Target, sporulation protein YqfC from Domibacillus (possibly a single domain of it): MKWMGKMAGLPEDAVGRIPRVVIIGKSKIAVYNAEKLEQFTDQSVRIQLSDATLEIQGKLLEVIELMPAEVVIEGNITSVCMKEKKRG

Starting design, a 69-residue minibinder: PSAEEILEALKEGVKELQKVVRELEKIKDKAKSDGDKKKEEATEKAIEEVSKVITALLAGYIATAPASA

Co-folded model of the target and the binder:
């Protein structure tokens, strides 16, 4: 019944943990179901998602919330770029 | 220690190291204002090293934290 969880809108298991990126104004970005974190500095964040690489540029970037399936970053966000993963 | 305890320790470590980065940024900015290029560069390298540790802790958290377990 794993497919039923998807239809019921369960946030964490229904869709094989589809990554979500929520940008809130210019100061917060919440990343759900990240696959891997590659870099975190106060100016640059690179996160691997299942279908893309998320690149965040800014100043004074900090993690303000860290939960099992959620990372919330706060700071002065100047760019957010989602790049398609290459096959290699 | 349990996975939950490990995850909380990682979260706490990240928050503490972020405080260190904020203080190092202030020191770097003062060195820059003072024209002390050696201190500015040394402080920037310290920020890079702390940021590597933050990266490792966050990477460990994400790799360890199951979304539904």
């Amino acid at each position: 019944m794993k497919w039923m969880g998807k239809m019921a809108g369960l946030p964490e298991d229904a869709v094989g943990r589809i990554p979500r990126v929520v940008i809130i104004g210019k100061s917060k970005i919440a990343v759900y179901n990240a696959e891997k974190l590659e870099q975190f500095t106060d100016q640059s964040v690179r996160i691997q998602l299942s279908d893309a690489t998320l690149e965040i540029q800014g100043k004074l970037l900090e993690v303000i919330e860290l939960m099992p399936a959620e990372v919330v970053i706060e700071g002065n966000i100047t760019s957010v770029c989602m790049k398609e993963k290459k096959r290699g | 220690p349990s996975a939950e305890e490990i995850l909380e320790a990682l979260k706490e470590g990240v928050k503490e190291l972020q405080k260190v980065v904020r203080e190092l940024e202030k020191i770097k900015d003062k060195a820059k204002s003072d024209g002390d290029k050696k201190k500015e560069e040394a402080t920037e390298k310290a920020i890079e090293e702390v940021s590597k540790v933050i990266t490792a802790l966050l990477a460990g958290y994400i790799a360890t934290a199951p979304a539904s377990a």

The site consists mostly of target strands and their adjoining loops, from Ala34 to Asp42 and from Leu60 to Val71. Target Leu37, Phe40, Val63 and Leu66 form a hydrophobic patch, and the site also includes acidic Glu35, Asp42, Glu62 and Glu65. The binder meets this surface with two helices, the first making largely polar contacts and the second covering the patch. Every gain, loss or lack of effect described here, like every structure, is computed rather than measured.

## Variant 1: Thr55 to Tyr, Ala65 to Val

Changing binder Thr55 to Tyr and Ala65 to Val is predicted to be very damaging. In the parent sequence, meaning the best design so far, Thr55 lies against target Leu37 and Gln39 and hydrogen bonds to the Phe40 backbone, while Ala65 touches target Pro68. The variant cannot be placed reliably. Either larger side chain might crowd the second helix's interface.

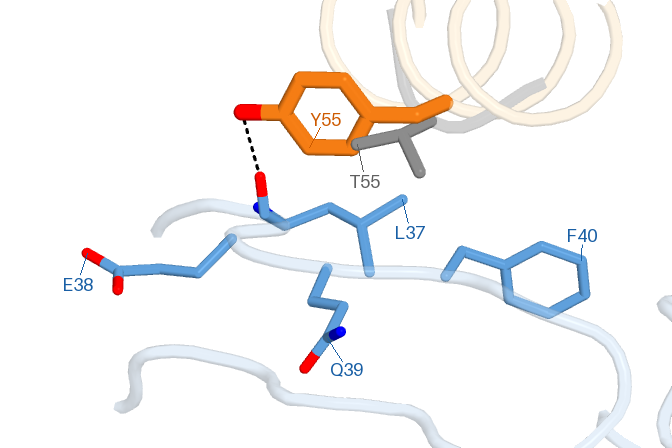
Thr55 to Tyr, with the old side chain gray, the new one orange, and target Leu37, Glu38, Gln39 and Phe40 blue. The close-ups each come from a single predicted structure, whose polar contacts are dashed; only those that persist from model to model count as bonds in the text.

## Variant 2: Gln18 to Ile

With Gln18 to Ile in the binder's first helix, the modelled interaction gets much weaker. Gln18 rests on target Glu62 and Val63 and hydrogen bonds to the Val63 backbone. An isoleucine side chain cannot make that bond, a plausible cause, although the variant's binding geometry is uncertain.

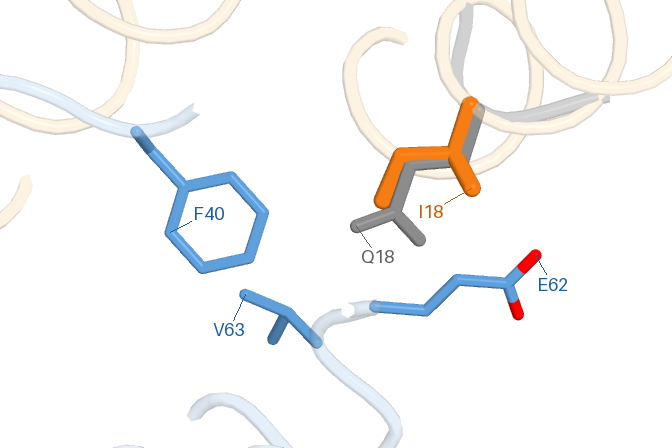
Gln18 to Ile, overlaid on the parent's pose, with target Phe40, Glu62 and Val63.

## Variant 3: Tyr61 to Phe

Tyr61 to Phe, in the second helix, gives a far poorer predicted binder. The tyrosine lies over target Leu66 and Met67 and hydrogen bonds to the Leu66 backbone. No dependable complex emerges, but since phenylalanine lacks only the hydroxyl, that group appears important.

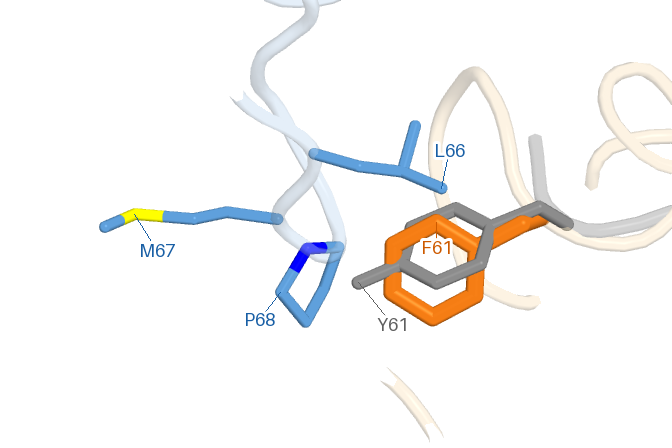
Tyr61 to Phe beside target Leu66, Met67 and Pro68.

## Variant 4: Ser51 to His, Ile62 to Trp

Together, Ser51 to His and Ile62 to Trp are predicted to be tolerated, with no clear gain, so neither is kept. His51 retains serine's contact with target Thr41 and reaches Asp42, bonding to its backbone. Trp62 retains target Ala34, Leu37 and Val71 and adds Lys36 and Ile47. The broader contacts do not explain the flat result.

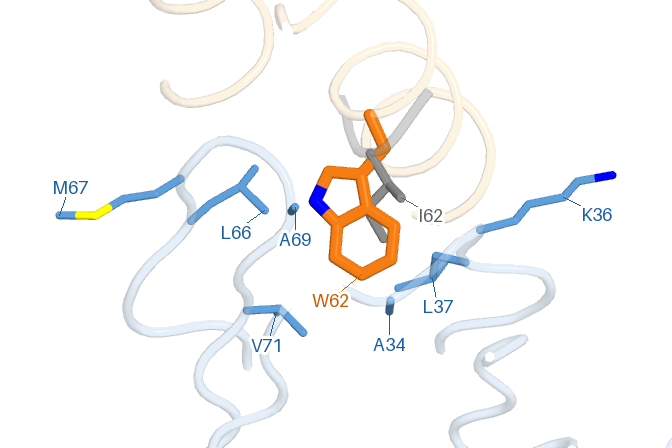
Ile62 to Trp among target residues including Ala34, Lys36, Leu37 and Val71.

## Variant 5: Arg22 to Ser

Arg22 to Ser comes out behind in the prediction. From the first helix, arginine forms a salt bridge with target Glu62, whereas the short serine makes no lasting contact. In this parent sequence, losing positive charge near an acidic part of the target probably accounts for the cost.

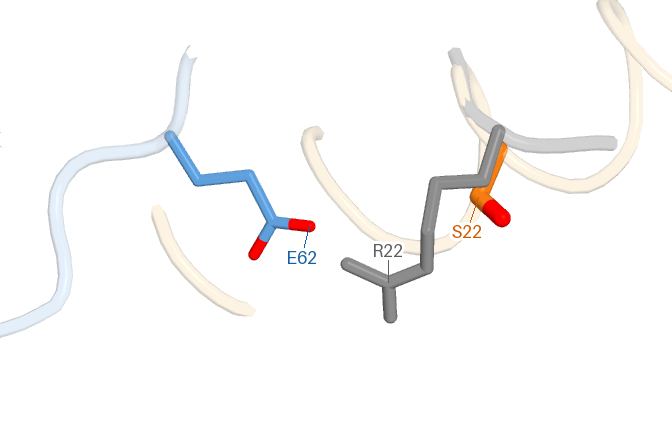
Arg22 to Ser opposite target Glu62.

## Variant 6: Gln18 to Asn

The Gln18 to Asn variant is expected to be a weaker binder. Asparagine keeps the amide but is one carbon shorter, so it may fail to reach the target Val63 backbone. The modelled placement is too uncertain to confirm this.

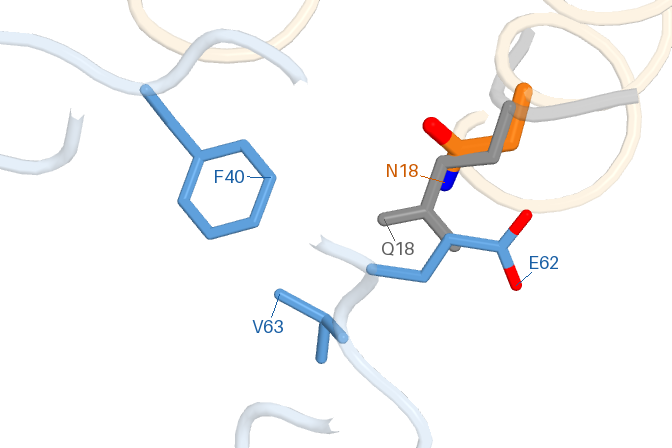
Gln18 to Asn, superimposed on the parent's pose, with target Phe40, Glu62 and Val63.

## Variant 7: Tyr61 to Ala

Changing binder Tyr61 to Ala weakens the modelled interaction. Alanine has neither the ring that covers target Leu66 and Met67 nor the hydroxyl, and both losses could contribute. The variant settles into no clear binding arrangement.

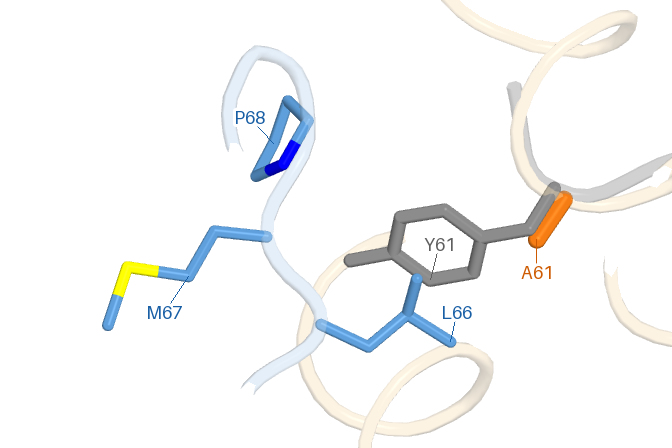
Tyr61 to Ala with target Leu66, Met67 and Pro68.

## Variant 8: Tyr61 to Leu

Tyr61 to Leu is predicted to be severely damaging. Again there is no trustworthy pose, but hydrophobic bulk seems a poor substitute for tyrosine's combination of packing and hydrogen bonding at target Leu66. The contacts do not explain why alanine costs less than leucine or phenylalanine.

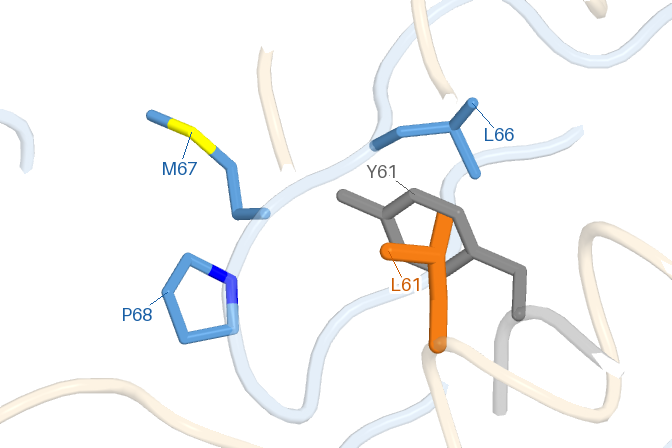
Tyr61 to Leu next to target Leu66, Met67 and Pro68.

## Variant 9: Val21 to Leu, Ile62 to Trp

Combining Val21 to Leu with Ile62 to Trp makes a poorer predicted binder. In the parent sequence, Val21 on the first helix touches target Asp42, and Ile62 fits against target Ala34, Leu37 and Val71. Both changes add bulk, which may disturb the fit, but the new contacts are unresolved and neither change can be blamed alone.

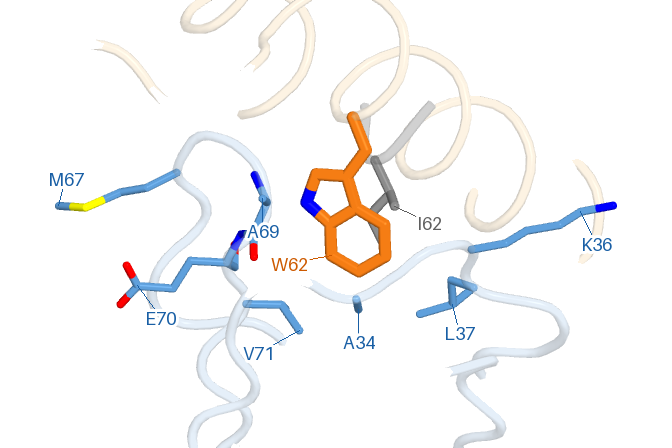
Ile62 to Trp with nearby target residues including Ala34, Lys36, Leu37 and Val71.

## Variant 10: Ser51 to His

On its own, Ser51 to His is predicted to be advantageous, and it joins the parent sequence. Serine touches only target Thr41, while the longer histidine also lies against Asp42 and hydrogen bonds to its backbone, probably securing the second helix to this loop. By comparison, Trp62 seems to have cancelled this benefit in variant 4.

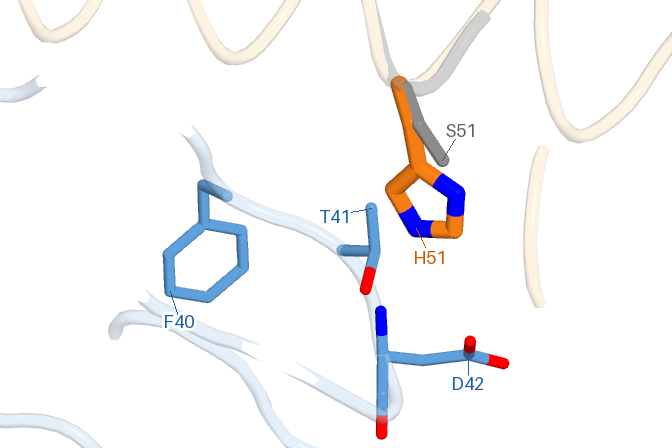
Ser51 to His beside target Phe40, Thr41 and Asp42.

## Variant 11: Pro66 to Arg

With Pro66 to Arg, the modelled interaction gets much stronger, and the change is carried forward with His51. Near the end of the second helix, proline only grazes target Pro68, whereas arginine lies against target Glu35. No salt bridge is modelled, but positive charge should suit that acidic neighbor. Removing proline may also help the helix.

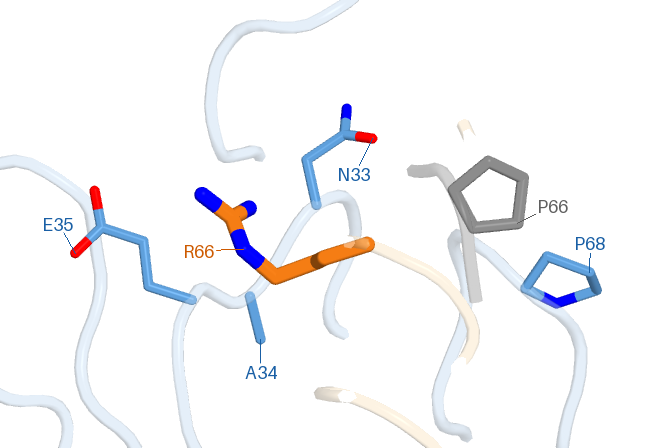
Pro66 to Arg with target Asn33, Ala34, Glu35 and Pro68.

## Variant 12: Lys11 to Leu

Lys11 to Leu falls far behind the new parent sequence in the prediction. This first-helix lysine forms a salt bridge with target Glu65, touches Leu66 and hydrogen bonds to its backbone. Leucine keeps only the packing, which suggests that the charged tip matters most. New contacts from binder Thr55 to target Leu37 and from binder Tyr61 to the target Met67 backbone do not compensate.

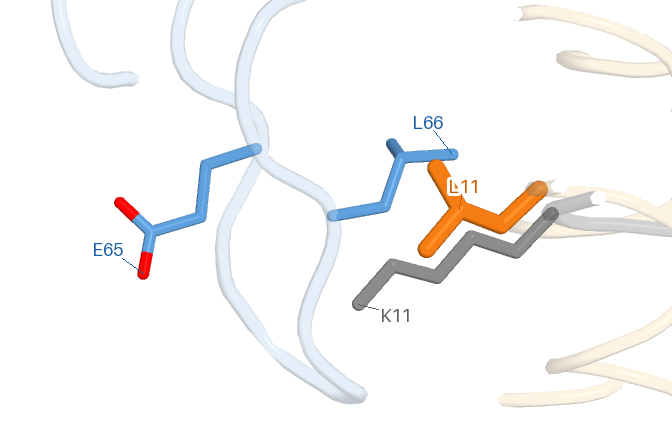
Lys11 to Leu facing target Glu65 and Leu66.

## Variant 13: Leu58 to Asp

A much weaker binder is expected from Leu58 to Asp. Leu58 projects from the second helix onto target Leu37, Phe40, Val63 and Leu66. The variant has no reliable docking position, probably because burying a carboxylate there would strip away its water without offering a charged partner.

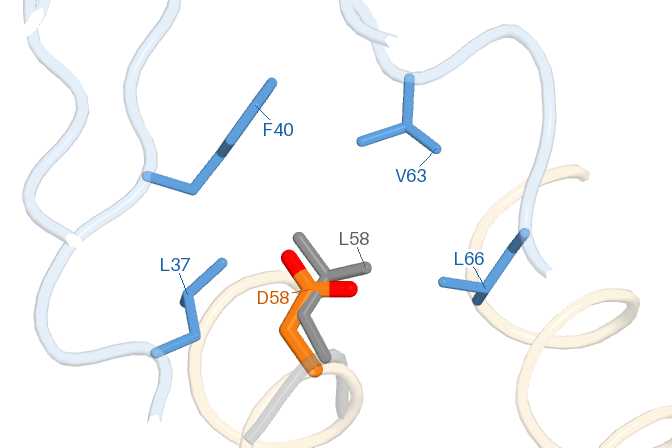
Leu58 to Asp, laid over the parent's pose, with target Leu37, Phe40, Val63 and Leu66.

## Variant 14: Glu25 to Arg, Lys52 to Glu

Glu25 to Arg with Lys52 to Glu comes out ahead in the prediction, and both enter the parent sequence. Glu25, on the first helix, puts a negative charge close to target Asp42. Arginine instead forms a salt bridge with Asp42 and touches target Leu60. Binder His51 and Thr55 also gain contact with target Phe40 and Leu37, respectively. Relief of repulsion is a reasonable explanation, since position 52 has no persistent target contact before or after, but neither change is tested alone.

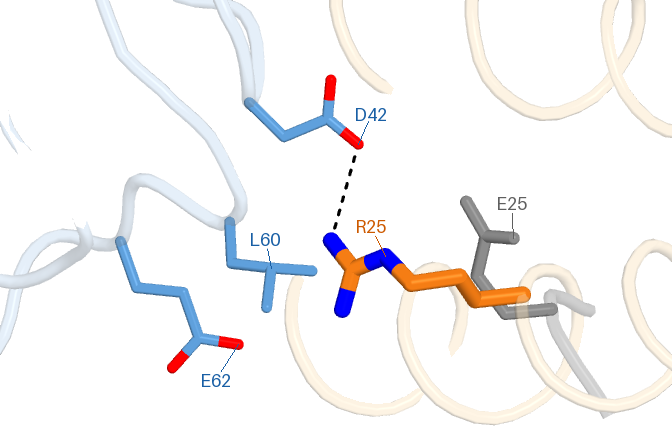
Glu25 to Arg near target Asp42, Leu60 and Glu62.

## Variant 15: Gln18 to Ile, His51 to Leu

Pairing Gln18 to Ile with His51 to Leu yields a much poorer predicted binder. Ile18 still touches target Val63 and Leu51 still touches target Asp42, but their backbone hydrogen bonds and other packing are gone. Binder Tyr61 also loses its bond to the target Leu66 backbone. These losses probably outweigh gains such as a salt bridge from binder Arg25 to target Glu62. Ile18 is already damaging in variant 2, so Leu51's share is unclear.

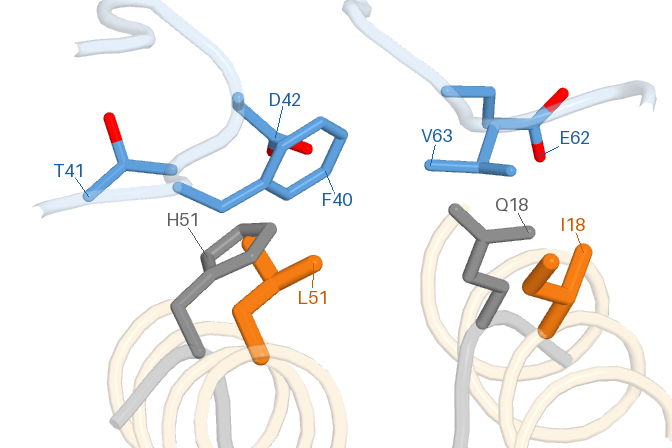
His51 to Leu and Gln18 to Ile with target Phe40, Thr41, Asp42, Glu62 and Val63.

## Variant 16: Arg22 to Gly, Ile47 to Val

Changing binder Arg22 to Gly and Ile47 to Val leaves the modelled interaction about level, and the parent sequence stays. The salt bridge to target Glu62 disappears, as does packing by Arg25 on target Leu60 and by His51 on target Phe40. Binder position 47 makes no sustained contact either way. Unlike variant 5, this design has Arg25 nearby, which may make Arg22's charge less necessary, though other differences could contribute.

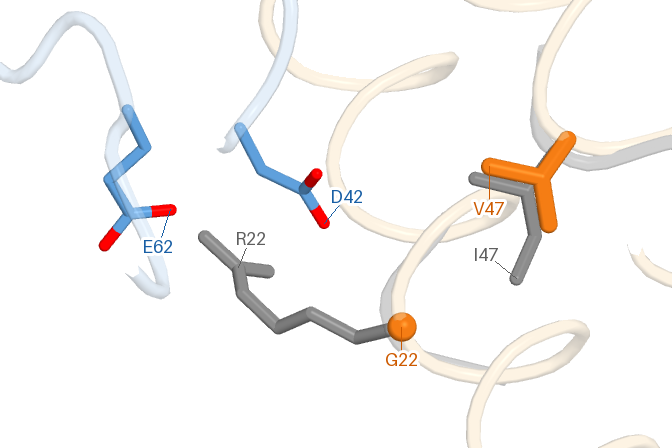
Arg22 to Gly and Ile47 to Val with target Asp42 and Glu62.

## Variant 17: Arg25 to Leu

Arg25 to Leu is predicted to be tolerated, without an advantage, so arginine stays. Leucine gives up the salt bridge and only brushes target Asp42 and Leu60, while binder His51 loses contact with target Phe40. This suggests that any benefit from position 25 in variant 14 comes more from removing glutamate than from arginine's own contacts.

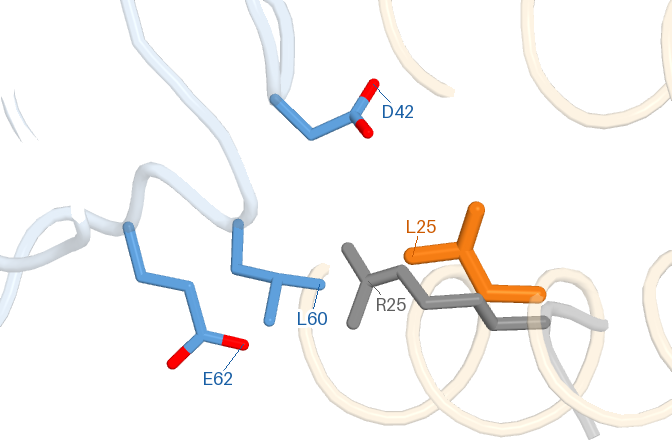
Arg25 to Leu beside target Asp42, Leu60 and Glu62.

## The final sequence and what the target favors

The best design carries Glu25 to Arg, Ser51 to His, Lys52 to Glu and Pro66 to Arg. It is a far better predicted binder than the start, with a confidently modelled interface.

Final sequence: PSAEEILEALKEGVKELQKVVRELRKIKDKAKSDGDKKKEEATEKAIEEVHEVITALLAGYIATARASA

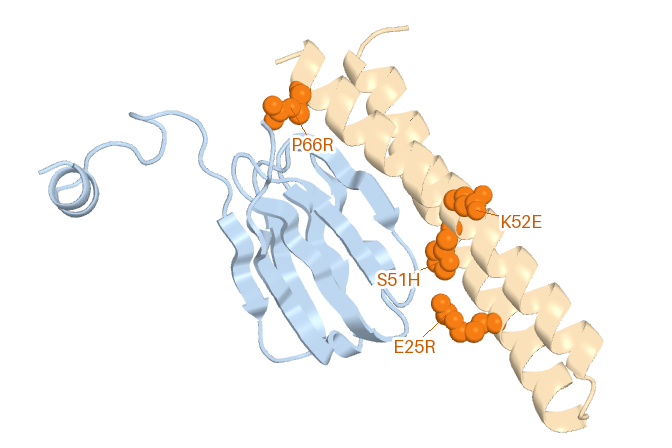
The whole final complex, with the target pale blue, the binder pale orange and side chains that differ from the start as orange spheres.

The predictions favor a hydrophobic center surrounded by polar groups that reach the target's backbone. Binder Leu58 supplies that center on target Leu37, Phe40, Val63 and Leu66, with binder Ile62 alongside. Around it, the preferred residues are glutamine at 18 for the target Val63 backbone, histidine at 51 for the Asp42 backbone and tyrosine at 61 for the Leu66 backbone. Binder Thr55 bonds similarly to target Phe40, though it is never changed alone.

For the acidic parts of the site, the predictions favor lysine at 11 by target Glu65 and arginine at 66 by target Glu35. Position 25 accepts arginine or leucine, and the value of Arg22 seems to depend on the surrounding sequence.

They argue against an acid at 58 and probably at 25, against replacing Lys11, Gln18 or Tyr61 with purely hydrophobic residues, and against shortening Gln18. More tentatively, they disfavor tryptophan at 62 and enlarging positions 55 and 65 together.